Swapping side chains in a nanobody against MraZ

The target was MraZ, a transcriptional regulator from Chloroflexota bacteria. Its binding site spanned strands, loops and helices, with a mixture of aromatic, aliphatic and charged side chains.

Target sequence: MYFFGTFEHSIDERGRLAIPARYRRAFVDGGVLRPSPDGALELYTQQSFDSEATRRLESGNGNRERSSRRTRRSFLHDAYSVELDKQGRILIPQILRENGSLENRCTLVGCGDYVEIWDPNLWENELTSIPQDE

Starting nanobody (VHH): AVQLQASGGGFVQPGGSLRLSCAASGFTVSAHRAGWFRQAPGKEREFVSYIRYPRGRTYYEDSVKGRFTISRDNSKNTVYLQMNSLRAEDTATYYCAAEFRDEIDGSYEPYWGQGTQVTVSS

Here is the predicted structure of the unmutated complex.
């Protein structure tokens, strides 16, 4: 299963977001939301979350040092389990909606093995920003 | 009409390298992202890698991380996939894809190139 494609969906007044129908099979056993440094939210399957958590532990210098444990704790600390409801929606916790500046519209961006969820204005900035000596 | 031309496939021994290219023509705007997918016989198409513009952010499927590198040459409107340390399980038809945003209505349109065969065998 892979995620490719960009979709625009709405968040309802309770904070529920419909997952695109072709992605829903990947989340029947739940998923994991966490914030991204870019201001978006990251939606993982359980499998892709476990893989990413493992990779972050292994990428630390020494891998079994204090910095590796701190990296793992930081990644896990920000993560929230979510489940699809009968209408194919997930509930986005209020703290994550605030972190992502999500109000009533989102842009969902398939990123291969996970999905990014963006405020539309932040997404527009991502598409139009020109890197400066990066 | 928009066309994506994938090339660079071939036969290679395990441990070898190949570089795939995906050139885009027939349009006046750059894709906001482009990537590579592959499909082995009897299997579903799977994600390999993509790159997102303008910042050049990259994404990789777990089994290719550290071995494959995606890159872009904006002056040639071309996306590359450098494949190193190739294994038999990398044997597949490789497809490039790009996603464009319509400048007028903001909708997203994906385009797929024709596949190029990569065969890794002794």
């Amino acid at each position: 299963m892979y995620f490719f494609g960009t979709f625009e969906h709405s968040i309802d007044e309770r904070g529920r977001l419909a997952i695109p129908a072709r992605y829903r099979r990947a989340f029947v056993d739940g998923g994991v939301l966490r914030p991204s440094p870019d201001g978006a939210l990251e939606l993982y399957t359980q499998q892709s979350f476990d893989s990413e958590a493992t990779r972050r532990l292994e990428s630390g210098n020494g891998n079994r040092e204090r910095s590796s444990r701190r990296t793992r704790r930081s990644f896990l600390h920000d993560a929230y389990s979510v489940e699809l409801d009968k209408q194919g929606r997930i509930l986005i916790p209020q703290i994550l909606r605030e972190n992502g500046s999500l109000e009533n519209r989102c842009t969902l961006v398939g990123c291969g093995d996970y999905v990014e969820i963006w405020d539309p204005n932040l997404w527009e900035n991502e598409l139009t920003s020109i890197p400066q000596d990066e | 009409a928009v066309q994506l031309q994938a090339s660079g496939g071939g036969f290679v021994q395990p441990g070898g390298s190949l570089r795939l290219s995906c050139a885009a023509s027939g349009f006046t705007v750059s894709a906001h992202r482009a990537g590579w997918f592959r499909q082995a016989p009897g299997k579903e198409r799977e994600f390999v890698s993509y790159i997102r513009y303008p910042r050049g952010r990259t994404y990789y499927e777990d089994s290719v991380k550290g071995r494959f590198t995606i890159s872009r040459d904006n002056s040639k409107n071309t996306v590359y996939l450098q494949m190193n340390s190739l294994r038999a399980e990398d044997t597949a038809t490789y497809y490039c894809a790009a996603e464009f945003r319509d400048e007028i209505d903001g909708s997203y349109e994906p385009y797929w190139g024709q596949g190029t065969q990569v065969t890794v065998s002794s």

Every structure and reported effect came from computational prediction rather than measurement. Residues were numbered sequentially along each chain, without an antibody numbering scheme.

The nanobody met MraZ with its three variable loops, CDR1 to CDR3, and part of its framework. Each variant was built on the baseline, the best design up to that point, and compared with it.

In the prediction, Pro110Ile in CDR3 appeared to boost binding. The proline had only grazed target Phe4, whereas isoleucine rested against it. Binder Tyr50 also reached Phe4, while binder Arg55 left target Pro131. A branched hydrocarbon probably covered the aromatic ring better than the compact proline had. This variant became the baseline.

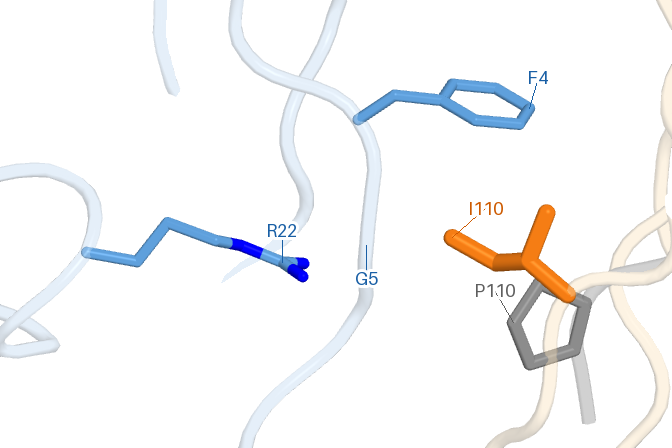
Pro110Ile near target Phe4, Gly5 and Arg22, with the old side chain gray, the new one orange and target residues blue. Here and below, any dashes link polar atoms that lie close in one sampled model; some don't hold up in repeat predictions, and the text doesn't count them.

The binder was next altered by Ala31Ile in CDR1 and Tyr108Phe in CDR3, and its predicted grip loosened. Position 31 made no consistent contact with either side chain. Phe108 stayed against target Thr6 and added Leu127, but without a hydroxyl it lost the hydrogen bond to target Trp123. That made position 108 the likelier cause, though this pair alone could not establish it. Neither swap was kept.

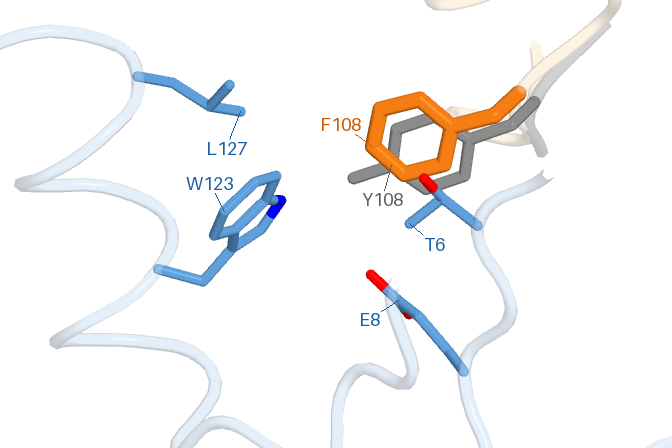
Tyr108Phe beside target Thr6, Trp123 and Leu127.

With Arg52Asn in CDR2, modelled binding weakened sharply. The arginine had formed a salt bridge with target Glu116 and lain against target Trp123. Asparagine, shorter and uncharged, was probably ill suited to either role, but the variant could not be placed reliably, so its contacts remained unknown. Arg52 stayed.

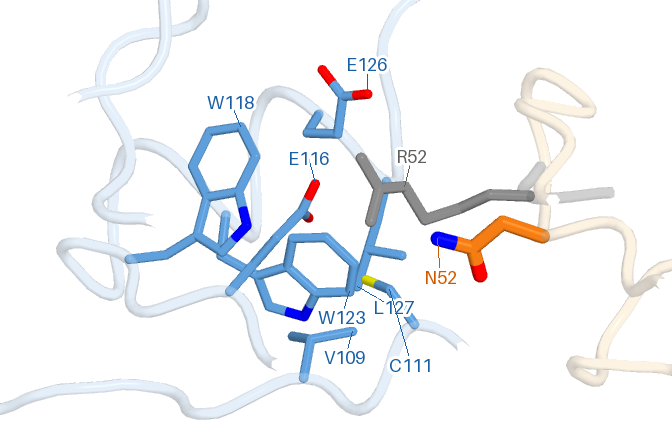
Arg52Asn among target Glu116, Trp123 and Glu126.

Tyr108Phe, now tested alone, left predicted affinity below that of the baseline. Again the ring touched target Thr6 and Leu127 and lost its hydrogen bond to Trp123. This swap was therefore enough to cause a decline without Ala31Ile, suggesting that the extra nonpolar contact did not repay the lost bond. Tyrosine was retained.

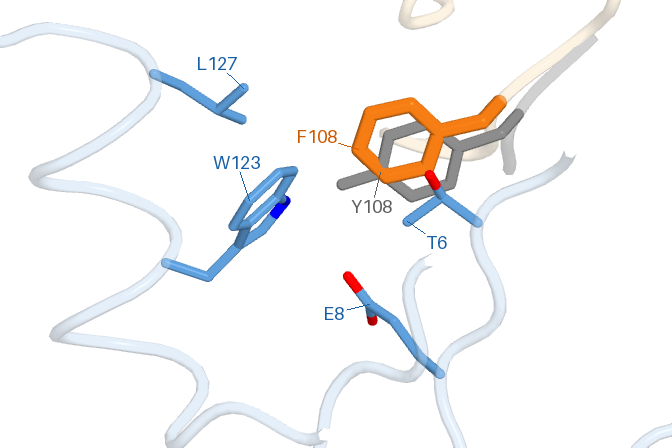
Tyr108Phe with target Thr6, Glu8, Trp123 and Leu127.

When Arg33Gln was introduced in CDR1, the modelled complex was about as tight as before. Glutamine kept the contact with target Phe4 but gave up hydrogen bonds to target Thr6 and the backbone of Gly5 and Gly110. Elsewhere, binder Ala97, Glu99 and Arg101 gained contacts, while Tyr50 lost one. Either the arginine's bonds were worth little or these adjustments offset them. The baseline was unchanged.

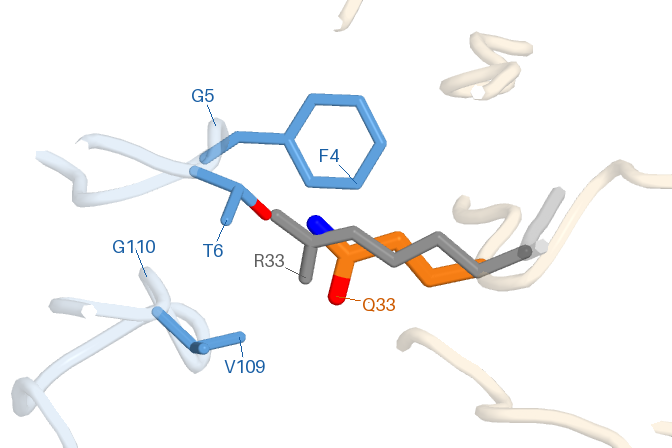
Arg33Gln near target Phe4, Gly5, Thr6 and Gly110.

Taken on its own, Pro54His in CDR2 was predicted to disfavor binding strongly. Proline had nestled against target Leu127 and Ser129, whereas histidine merely brushed those two, Thr128 and Pro131. Binder Arg33 also lost its hydrogen bond to target Gly5. The small, rigid proline may have both fitted this surface and held the loop in shape, and it was kept.

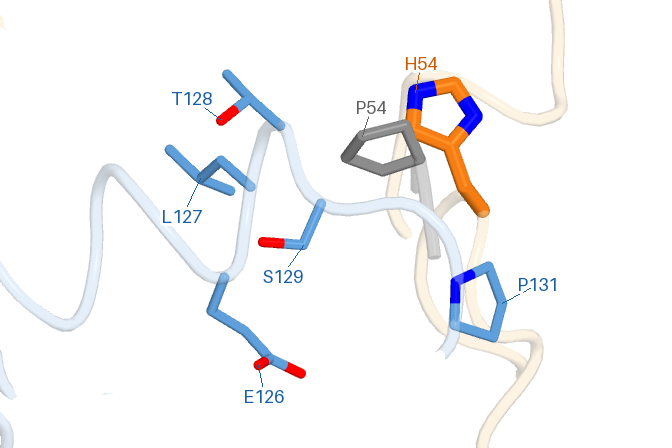
Pro54His alongside target Leu127, Thr128, Ser129 and Pro131.

According to the calculation, Tyr108Pro appeared to compromise binding. Proline still touched target Thr6, but it had no side-chain group able to hydrogen bond with target Trp123. Contact with Thr6 alone seemed insufficient at this CDR3 position, and the swap was dropped.

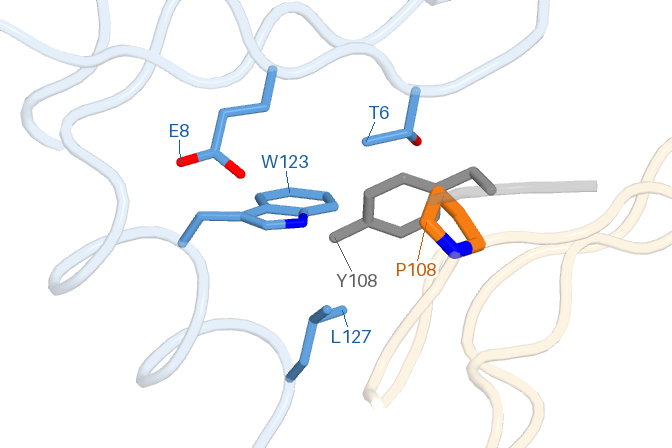
Tyr108Pro near target Thr6, Trp123 and Leu127.

The binder was then changed by Tyr108Asn, and its computed hold on MraZ slackened. Asparagine likewise kept the contact with target Thr6 and missed the bond to Trp123. Its amide was capable of hydrogen bonding, so the likely problem was reach: tyrosine had held its polar group much farther from the backbone. The baseline stood.

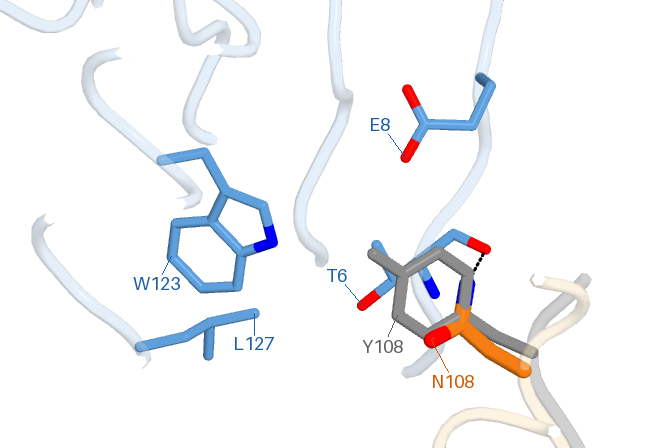
Tyr108Asn beside target Thr6, Glu8 and Trp123.

With His32Asn in CDR1 and Arg101His in CDR3, predicted binding weakened. His32 had leaned on target Trp123 and Leu127, and asparagine retained only Leu127. Arg101 had formed a salt bridge with target Glu124, which the shorter, mostly neutral histidine scarcely reached. Both swaps thinned the contact with the same target helix, so neither could be singled out, and both were discarded.

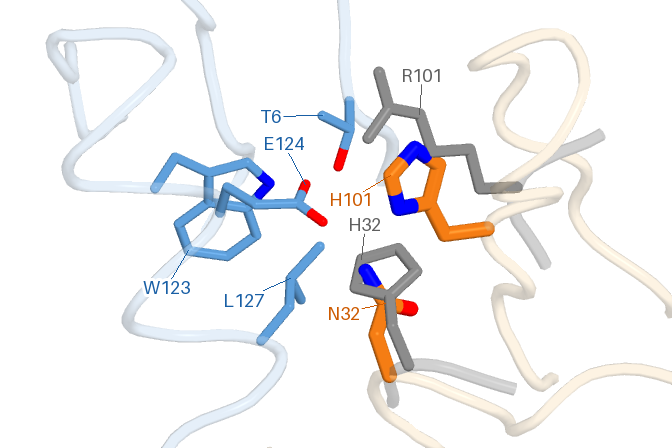
His32Asn and Arg101His near target Trp123, Glu124 and Leu127.

For Tyr59Phe in CDR2, computed affinity stayed close to that of the baseline. The ring remained against target Cys111 and Tyr114, while the hydrogen bond to target Glu116 disappeared. This hydroxyl seemed dispensable, unlike the one at position 108, perhaps because binder Arg52 already gave Glu116 a partner. With no gain, Tyr59 stayed in the baseline.

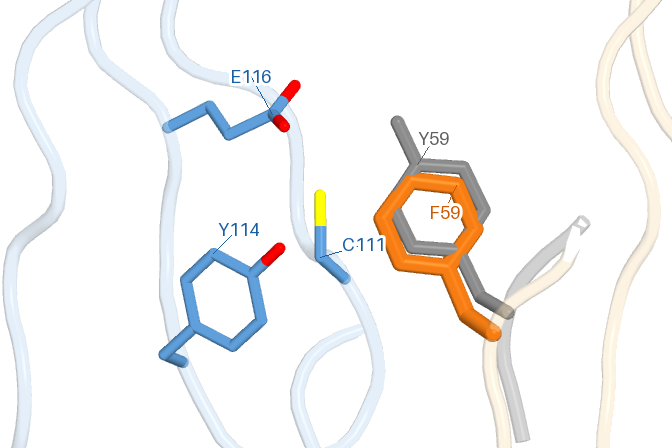
Tyr59Phe with target Cys111, Tyr114 and Glu116.

When Tyr108His was introduced, the predicted complex was much weaker, and the swap was rejected. Histidine offered a polar ring, yet it too touched target Thr6 without bonding to Trp123. Binder Tyr59 also lost its hydrogen bond to target Glu116, but Tyr59Phe had shed that bond at little cost. The contacts did not explain why histidine fared worse than the other replacements.

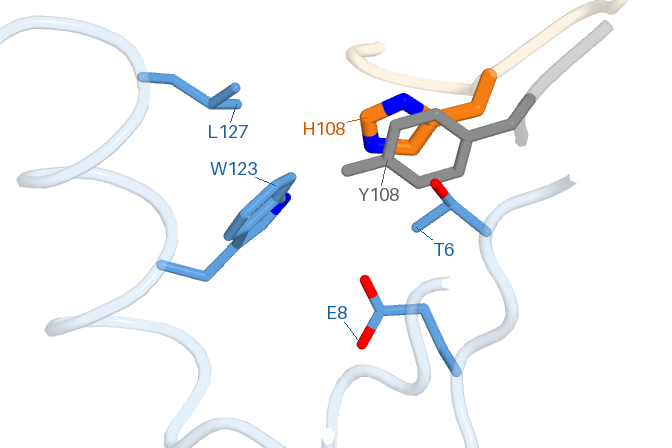
Tyr108His among target Thr6, Trp123 and Leu127.

By itself, Arg101Ser in CDR3 appeared to disfavor binding in the model. The salt bridge to target Glu124 vanished, and the small serine found no lasting contact. Binder Arg45 gained a contact with target Tyr2, evidently too little to compensate. As the variant containing Arg101His had hinted, this position seemed to need a long, positive side chain, and arginine remained.

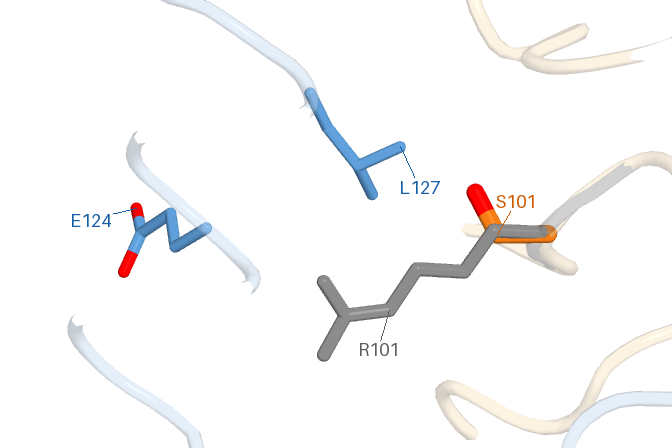
Arg101Ser near target Glu124 and Leu127.

By the prediction, Tyr59Arg in CDR2 appeared to strengthen binding. Arginine gave up target Cys111 and Glu116, stayed against Tyr114, and formed salt bridges with target Glu52 and Asp113. Pairing with these acids probably outweighed the nearby positive charge of target Arg55. Binder Asp62 also ceased to sit close to the like-charged target Asp113, and several contacts around target Tyr2 and Phe4 were exchanged. This variant became the baseline, carrying Ile110 with it.

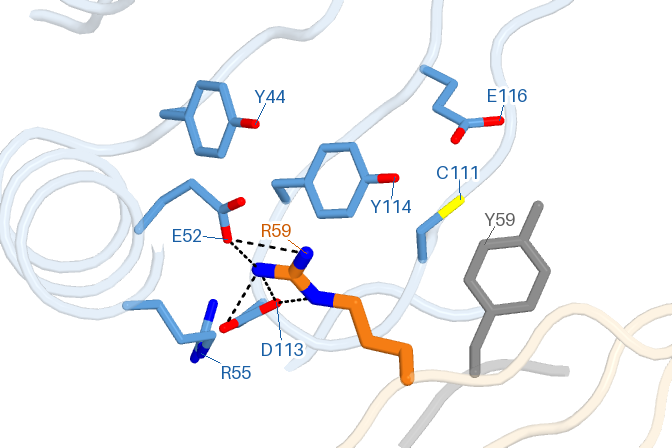
Tyr59Arg among target Glu52, Arg55, Asp113 and Tyr114.

The binder was altered by Arg52His and Arg57Lys, both in CDR2, and its modelled grip loosened greatly. His52 still lay against target Trp123 but lost the salt bridges to Glu116 and Glu126. Lys57 kept a bridge to target Glu126 but not to Asp38, and binder Arg59 lost its bridge to target Glu52. The loss of so much charge pairing was a plausible cause and agreed with Arg52Asn, although the lysine's share was not isolated. Both arginines were retained.

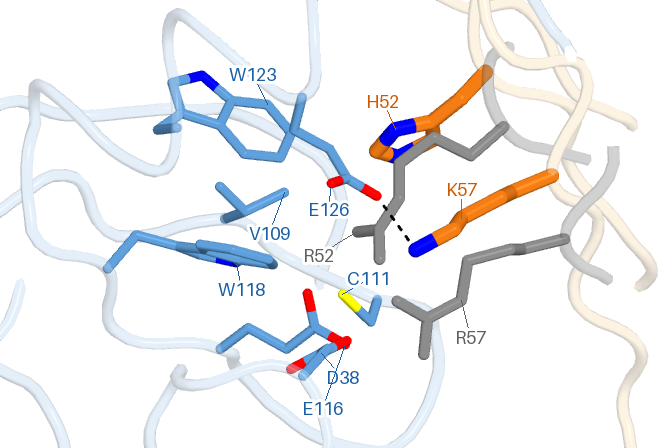
Arg52His and Arg57Lys near target Asp38, Glu116, Trp123 and Glu126.

With Arg33Met in CDR1 and Tyr50Ile in CDR2, predicted binding improved. Methionine kept target Phe4 and traded the backbone hydrogen bonds to Gly5 and Gly110 for contact with target Val109. Isoleucine kept target Cys111 and added Phe4. Binder Arg52 lost target Trp123 and Glu126 but held on to Glu116. Nonpolar side chains probably suited this hydrophobic patch, though neither swap could be credited separately. Both were carried forward.

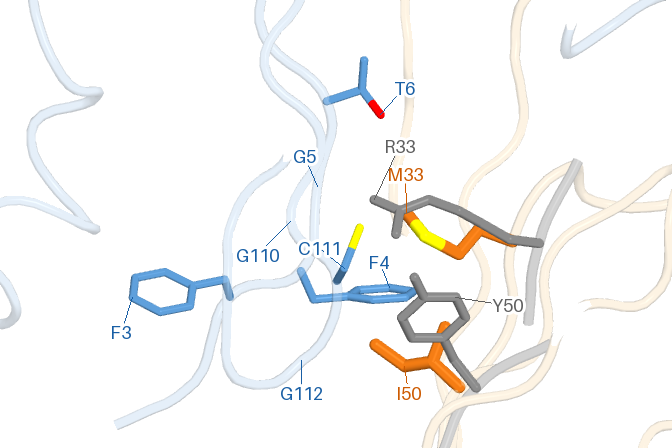
Arg33Met and Tyr50Ile beside target Phe4, Gly5, Gly110 and Cys111.

The best design thus combined Pro110Ile, Tyr59Arg, Arg33Met and Tyr50Ile. It was predicted to bind far better than the starting nanobody, and its interface was modelled with confidence.

Final sequence: AVQLQASGGGFVQPGGSLRLSCAASGFTVSAHMAGWFRQAPGKEREFVSIIRYPRGRTRYEDSVKGRFTISRDNSKNTVYLQMNSLRAEDTATYYCAAEFRDEIDGSYEIYWGQGTQVTVSS

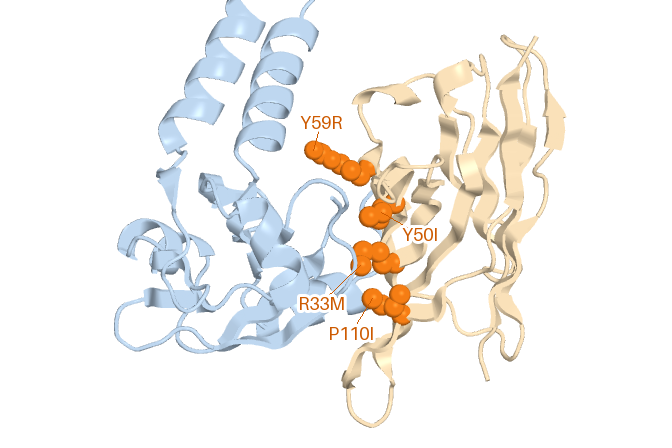
The whole final complex, with MraZ pale blue, the nanobody pale orange and side chains that differ from the start as orange spheres.

Overall, the predictions favored nonpolar cover for target Phe4, Val109 and Cys111, supplied by binder Met33, Ile50 and Ile110. Around that patch they favored long, positive side chains facing the target's acids: binder Arg52 with Glu116, Arg59 with Glu52 and Asp113, and Arg101 with Glu124. Binder Arg57 at target Asp38 and His32 at target Trp123 and Leu127 also belonged to the interface, but were changed only in paired swaps. Framework contacts, such as binder Phe37 on target Tyr2 and Phe4, went untested.

The predictions also favored a compact proline at binder position 54, against target Leu127, and tyrosine at 108, the only residue tried there that hydrogen bonded to target Trp123. Hydrogen bonds from binder positions 33 and 59, by contrast, could be given up. The swaps to avoid were those that put shorter, largely uncharged residues at 52 or 101, placed histidine at 54, or removed the far-reaching hydroxyl at 108.